# Mutations of a helical minibinder against a Streptomyces WXG100 protein

The binder covers a long, mostly helical surface of a WXG100 family type VII secretion target from Streptomyces. Leucine, methionine and aromatic side chains run along this surface, interspersed with polar and charged groups. The 94-residue binder meets it mainly through its first and third helices.

Target sequence: MAGDLNISAGELRASAGAADSLVTDLRPSLKKAVEDLTAASASFRDWSAGPRMEETADGWGTALGTLCDNLSQHAQGMRLLANGRDIMEQEVLDSFRGW

Starting binder sequence: SKLEKLADEILDVIEDFIDDVKKAELDELEDIFLDFLEKMKDKRKDLEELFIDASPEDKKKIKARHKAVSSIIEFTTYAYKLVAKIQKDVDANN

Folding the sequences together gives this model.
């Protein structure tokens, strides 16, 4: 995969943008999954599985919400990496002048 | 009952997955998601099989669970695509 070794700042930004769009789509889908799981638990209050299902819905929402946040941070990291490549190249050149 | 046991099995799968995701590094998530999707699709098929001969009361409970499992599968499929893309970009940047 020789071509992959030359990923550009522009490619990193495009990839970050695509990831951001996917995270934006994920959040309503996560909300729907939590709502459906919670609704299922409410329908079955007379079974031991009902209360457990509600706890599981809360755990699911929290854990996968954190995951969505972490993936969004990765996308932002890619964007900052792209910006930093341009800035770092300039700063490295400047620091050698000041030493 | 069969339905109650299946409901507990579905929750076991979801709870194990939650724990796996909490502990996982980025490069472990793809396999965790694929394994989870396979198990959840199997459980959804089990719900569909139970539905055929279920009482009217149980059919309502099975439909609610089937909907929840389907929403979880939909979310996880989308999340898997995102994780796979991020991992590919990380690998390419190395």
């Amino acid at each position: 995969m020789a071509g992959d070794l030359n990923i550009s700042a522009g490619e990193l930004r495009a990839s970050a943008g695509a990831a951001d769009s996917l995270v934006t789509d994920l959040r309503p889908s996560l909300k729907k999954a939590v709502e459906d799981l919670t609704a299922a638990s409410a329908s079955f209050r007379d079974w031991s599985a009902g209360p457990r299902m509600e706890e599981t819905a809360d755990g699911w929402g929290t854990a996968l919400g954190t995951l969505c946040d972490n993936l969004s941070q990765h996308a932002q990291g890619m964007r900052l990496l792209a910006n930093g490549r341009d800035i770092m190249e300039q700063e490295v050149l400047d620091s050698f002048r000041g030493w | 009952s069969k339905l109650e046991k299946l409901a507990d099995e579905i929750l076991d799968v979801i709870e194990d997955f939650i724990d796996d995701v909490k502990k996982a590094e980025l490069d472990e998530l793809e396999d965790i998601f694929l394994d989870f999707l396979e198990k959840m699709k199997d459980k959804r098929k089990d719900l569909e099989e139970l539905f055929i001969d279920a009482s009217p009361e149980d059919k309502k409970k099975i439909k609610a669970r089937h909907k929840a499992v389907s929403s979880i599968i939909e979310f996880t499929t989308y999340a898997y695509k995102l994780v796979a893309k991020i991992q590919k970009d990380v690998d390419a940047n190395n």

All structures and effects reported here come from computational prediction, not measurement. Mutations are in the binder, and each mutant is compared with the parent sequence, meaning the best design up to that point.

## Leucine in place of Ile18, glutamine in place of Phe75

Computed binding goes down sharply, and the mutant cannot be placed reliably on the target. In the parent sequence, Ile18 rests on target Gly59 and Trp60, while Phe75 sits among target Leu26, Ser29, Leu30, Trp60, Leu64 and Cys68. An amide may be costly to bury there, but the two mutations are not separated.

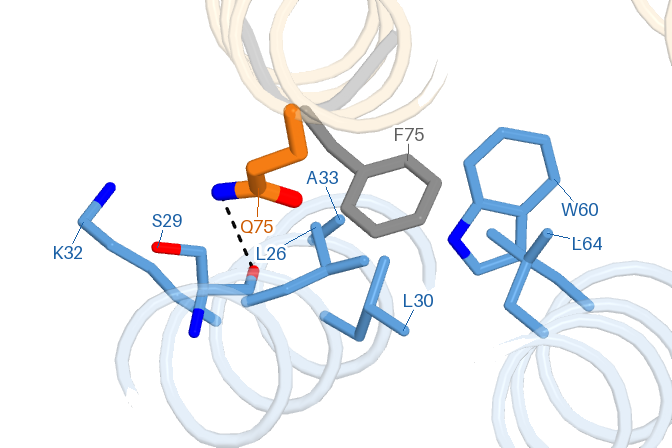
Glutamine in place of Phe75 near target Leu26, Leu30 and Trp60, with the old side chain gray, the new one orange and target residues blue. Here and below, any dashes link polar atoms that lie close in one sampled model; only those that persist from model to model count as bonds in the text.

## Tryptophan in place of Phe36, glutamine in place of Ala68

This pair is expected to reduce affinity. Phe36 lies against target Trp60, which the larger tryptophan only grazes. Ala68 touches target Asp36 and Leu37, whereas glutamine keeps only Leu37, and the salt bridge from binder Lys67 to Asp36 disappears. Added bulk at either site may disturb the fit between helices.

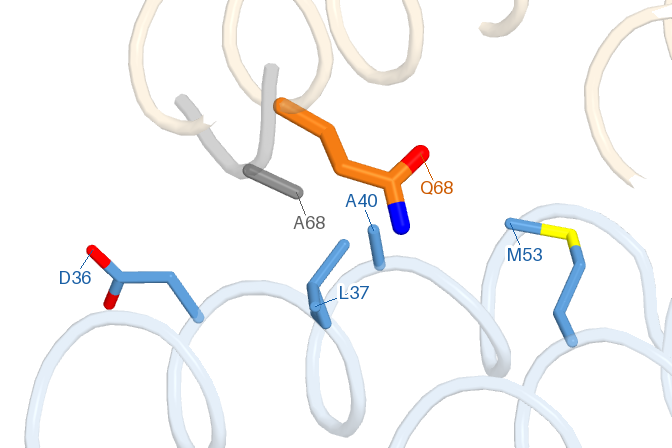
Glutamine in place of Ala68, with target Asp36, Leu37 and Ala40.

## Arginine in place of Ala68, lysine in place of Ala92

With these two basic residues, computed binding falls steeply, and no dependable complex emerges. Ala92 only brushes target Leu5 and Ile7, while Ala68 sits directly against a target helix. Crowding by arginine is therefore the likelier cause, though it is not tested alone.

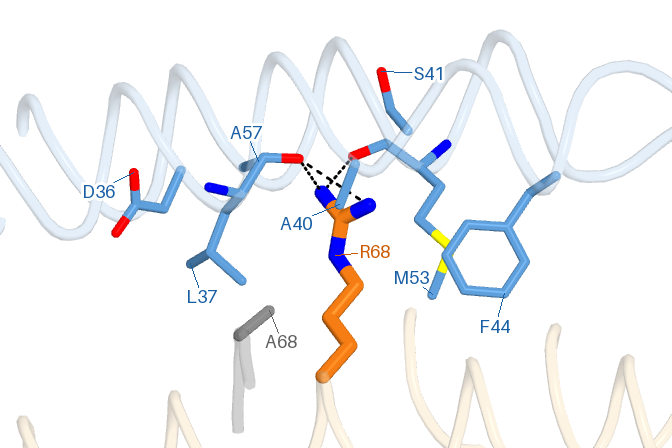
Arginine in place of Ala68, with target Asp36, Leu37 and Met53.

## Histidine in place of Ile18, tyrosine in place of Lys22

A large loss of affinity is predicted, and the binding geometry becomes uncertain. Ile18 and Lys22 originally cover target Gly59, Trp60 and Ala63. Rigid rings bearing polar groups may fit this stretch less well than aliphatic chains.

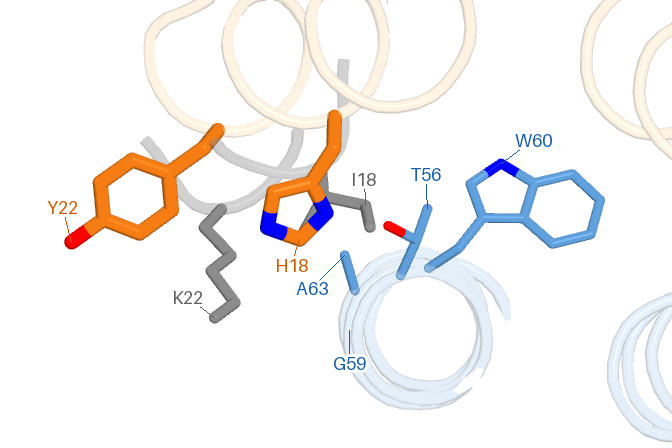
Histidine in place of Ile18 and tyrosine in place of Lys22, with target Gly59, Trp60 and Ala63.

## Phenylalanine in place of Leu11, glutamate in place of Leu29

Computed binding goes far down, leaving no trustworthy arrangement of the chains. Leu11 normally nestles against target Arg52, Met53 and Thr56, and Leu29 lightly touches target Leu67. The ring may be too large for the first site, or the charge may be unwelcome at the second.

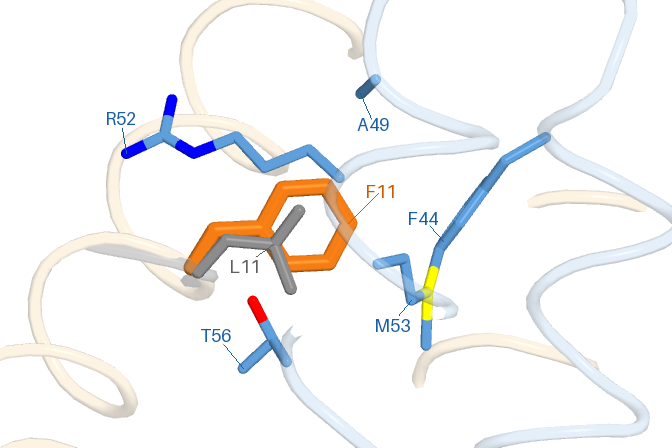
Phenylalanine in place of Leu11, with target Arg52, Met53 and Thr56.

## Serine in place of Lys60, tyrosine in place of Phe75

These mutations are expected to reduce affinity greatly. Serine loses the marginal contact of Lys60 with target Phe44. Tyrosine gives up the extensive packing of Phe75 and only skims target Ala33 and Trp60, suggesting that its hydroxyl is poorly accommodated. Binder Lys61 also leaves target Phe44, so both regions may contribute.

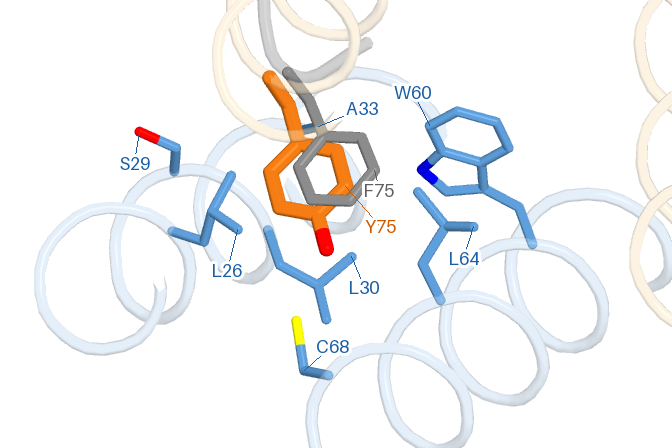
Tyrosine in place of Phe75, with target Leu26, Ala33 and Trp60.

## Tyrosine in place of Leu82

This single mutation lowers computed binding. Tyrosine retains the leucine's contacts with target Ala19, Leu22 and Leu71 but loses Val23. Binder Phe75 and Val83 also part from target Cys68 and Leu71, respectively, as though the ring props the third helix away.

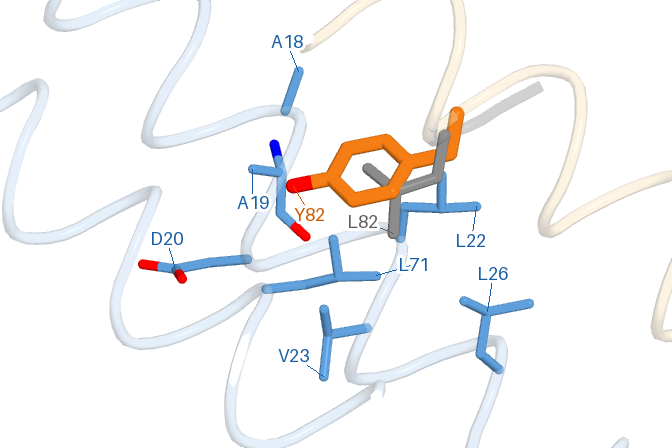
Tyrosine in place of Leu82, with target Ala19, Leu22, Val23 and Leu71.

## Tyrosine in place of Phe75, isoleucine in place of Asn93

Computed binding goes down for this mutant. Tyrosine here keeps the phenylalanine's partners except target Cys68, and isoleucine trades a hydrogen bond to target Arg85 for contact with target Leu12. Losses elsewhere, including the salt bridge from binder Lys67 to target Asp36, may outweigh that new packing.

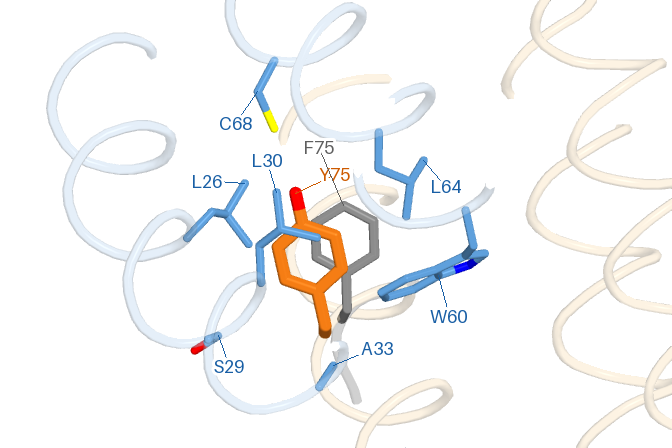
Tyrosine in place of Phe75, with target Leu30, Trp60, Leu64 and Cys68.

## Histidine in place of Phe75

Histidine alone is expected to reduce affinity. It hydrogen-bonds to target Ser29 and touches Ala33, but abandons the target leucines, Trp60 and Cys68 that surround phenylalanine. This polar ring appears a poor match for the mostly nonpolar pocket.

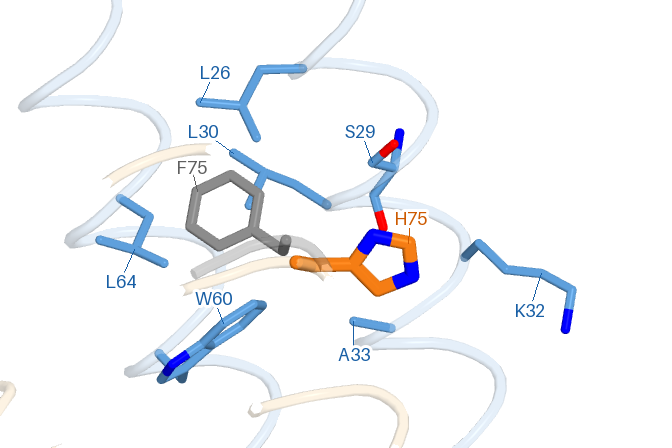
Histidine in place of Phe75, with target Ser29, Ala33 and Trp60.

## Arginine in place of Ala92

Computed binding is essentially unchanged, and the mutation is not kept. Like alanine, arginine makes only glancing contact with target Ile7, consistent with a tolerant edge position. The hydrogen bond from binder Asn93 to target Arg85 is lost without evident cost.

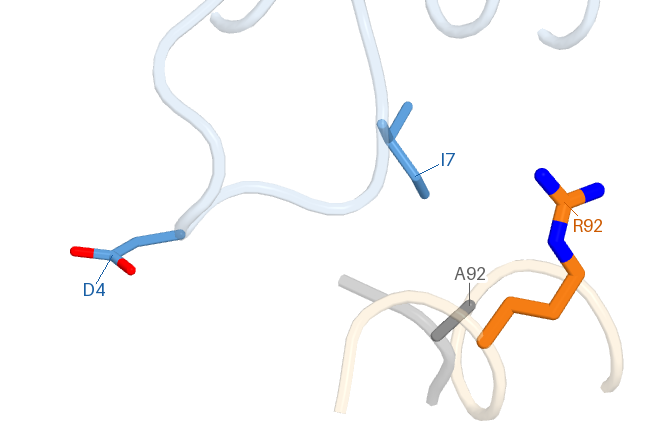
Arginine in place of Ala92, with target Asp4 and Ile7.

## Glycine in place of Leu3, serine in place of Phe75

Predicted affinity stays about level, and the starting design remains the parent sequence. Glycine largely relinquishes the contact of Leu3 with target Trp47. Serine keeps only target Ser29 from the phenylalanine's pocket, adding a backbone hydrogen bond to it.

New contacts, including a hydrogen bond from binder Asp89 to target His74, may compensate, but they do not fully explain the tolerance. Lost packing alone thus seems insufficient to account for the other position 75 results, and a small polar group may be easier to accommodate than a large one.

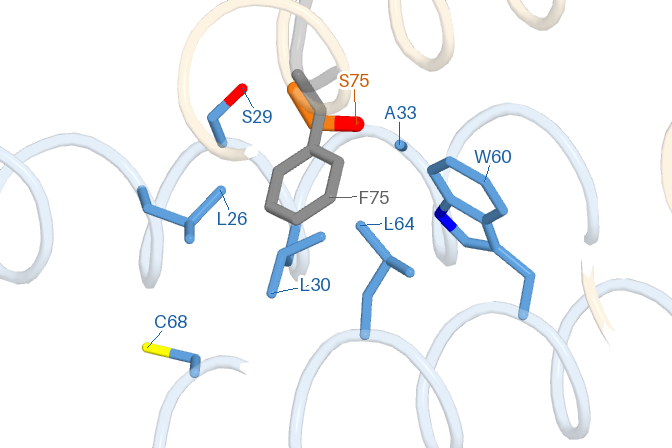
Serine in place of Phe75, with target Leu26, Ser29 and Trp60.

## Leucine in place of Tyr78, valine in place of Asp89

Computed binding goes up, and both mutations enter the parent sequence. Position 78 shifts from target Leu26 to Asp25, and binder Lys81 gains contact with target Leu22. Valine forgoes the aspartate's hydrogen bond to target Ser15, keeps target Met78 and adds Leu12. A branched hydrocarbon plausibly suits these nonpolar neighbors better than a carboxylate, although either mutation could supply the gain.

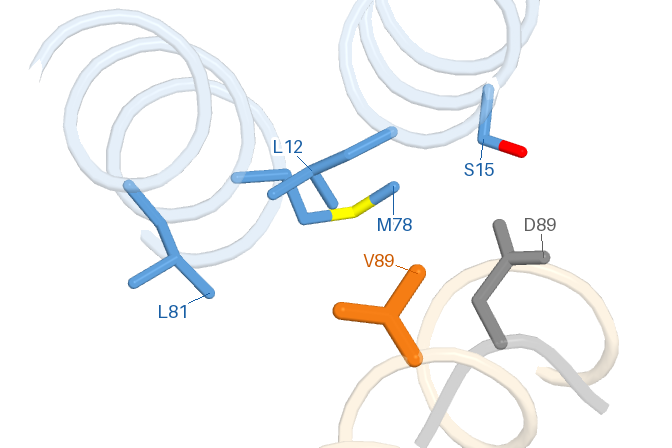
Valine in place of Asp89, with target Leu12, Ser15 and Met78.

## Tyrosine in place of Asn93

This mutation has little effect on computed binding and is not carried forward. Tyrosine settles against target Leu5 and Leu81, which asparagine scarcely reaches. Extra packing so near the binder's end may be worth little.

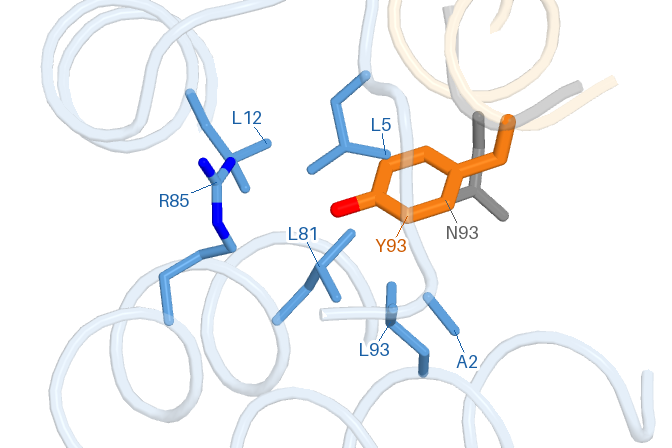
Tyrosine in place of Asn93, with target Leu5, Leu81 and Arg85.

## Leucine in place of Glu4, isoleucine in place of Lys85

Together these are expected to enhance affinity, and both are retained. In the parent sequence, Glu4 lies near the similarly charged target Asp46; leucine removes that pairing and rests on target Trp47. Isoleucine keeps the lysine's contact with target Ala18 and adds Ser15. Relief of repulsion and better packing may both contribute.

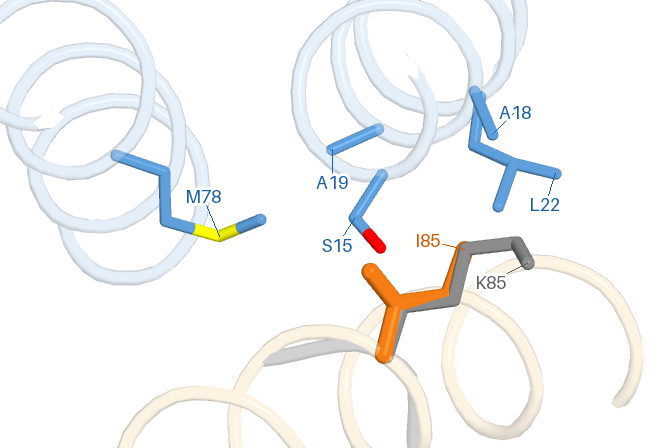
Isoleucine in place of Lys85, with target Ser15, Ala18 and Leu22.

## Aspartate in place of Val21, tyrosine in place of Lys60

Computed binding drops sharply, and the mutant has no well-defined position on the target. Val21 originally touches target Leu67, whereas Lys60 has no consistent partner. A carboxylate against leucine is the more plausible culprit, though tyrosine cannot be excluded.

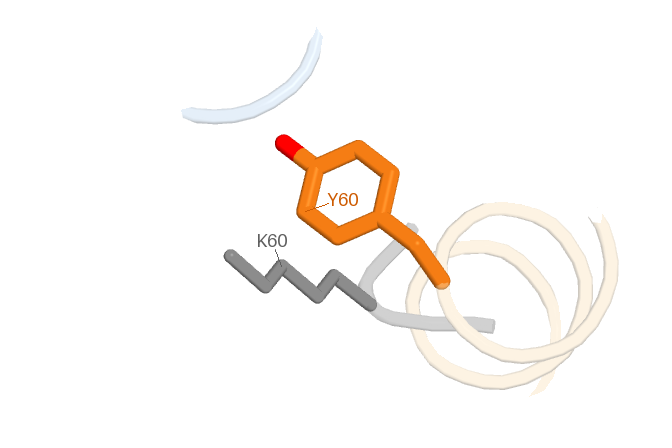
Tyrosine in place of Lys60, overlaid on the parent's pose, with no target residue near enough to draw.

## Leucine in place of Arg65

With leucine here, computed binding goes up, and the mutant becomes the parent sequence. Both side chains contact target Phe44 and Met53, but leucine presumably avoids the cost of burying a charge. Binder Ala7 also gains target Phe44, binder Ile14 reaches target Trp60, and binder Lys61 hydrogen-bonds to the backbone of target Ser43.

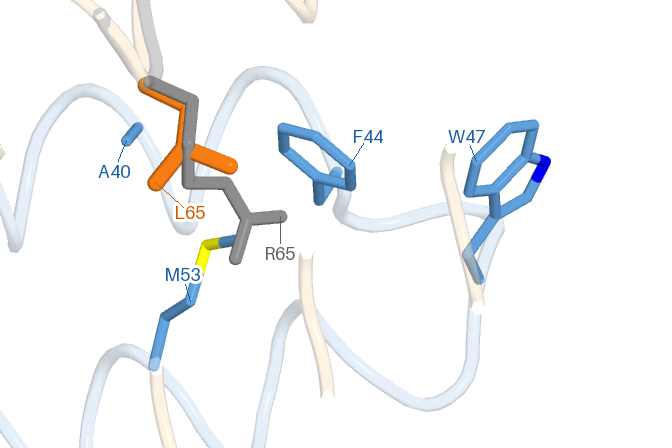
Leucine in place of Arg65, with target Phe44, Trp47 and Met53.

## Glutamine in place of Lys22, leucine in place of Ile86

Expected affinity is about the same, so the parent sequence stands. Glutamine preserves contact with target Ala63, while leucine keeps target Leu71 and His74 and adds Met78. Both seem to do much the same job as the residues they replace.

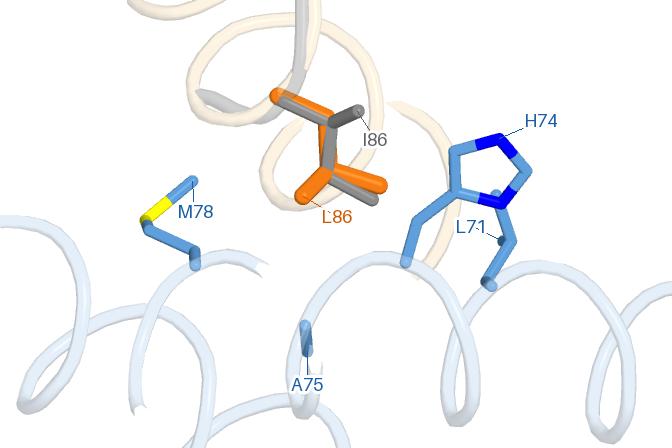
Leucine in place of Ile86, with target Leu71, His74 and Met78.

## The combined mutations and the target's preferences

The best design carries Leu4, Leu65, Leu78, Ile85 and Val89. Its computed binding is far above that of the starting design, and its interface is predicted with confidence.

Final binder sequence: SKLLKLADEILDVIEDFIDDVKKAELDELEDIFLDFLEKMKDKRKDLEELFIDASPEDKKKIKALHKAVSSIIEFTTLAYKLVAIIQKVVDANN

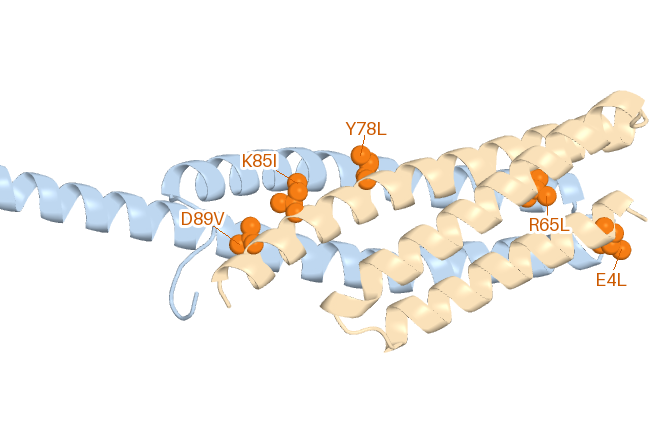
The final complex, with the target pale blue, the binder pale orange and side chains that differ from the start as orange spheres.

The predictions favor a long nonpolar binder face with closely matched side-chain sizes. At its center, binder Ile14, Phe17, Ile18, Phe36, Ile72 and Phe75 surround target Trp60. Toward one end, binder Leu3, Leu4, Leu11 and Leu65 cover target Phe44, Trp47 and Met53. Toward the other, aliphatic Leu82, Ile85, Ile86 and Val89 follow the surface that includes target Leu12, Ala18, Leu22, Leu71 and Met78. Charges are best placed opposite complementary ones: binder Asp8, Asp12 and Glu15 pair with target Arg52, and binder Lys61 with target Asp46.

Single mutants argue against arginine at binder position 65, histidine at 75 and tyrosine at 82. With less certainty, paired mutants disfavor added bulk at 11, 36 and 68, replacement of Ile18, acidic residues at 4, 21, 29 and 89, and glutamine or tyrosine at 75, where serine is tolerated in one pairing. Positions 92 and 93 appear permissive. Overall, the predictions favor compact hydrocarbon side chains over charged ones wherever the binder faces a nonpolar patch of this target.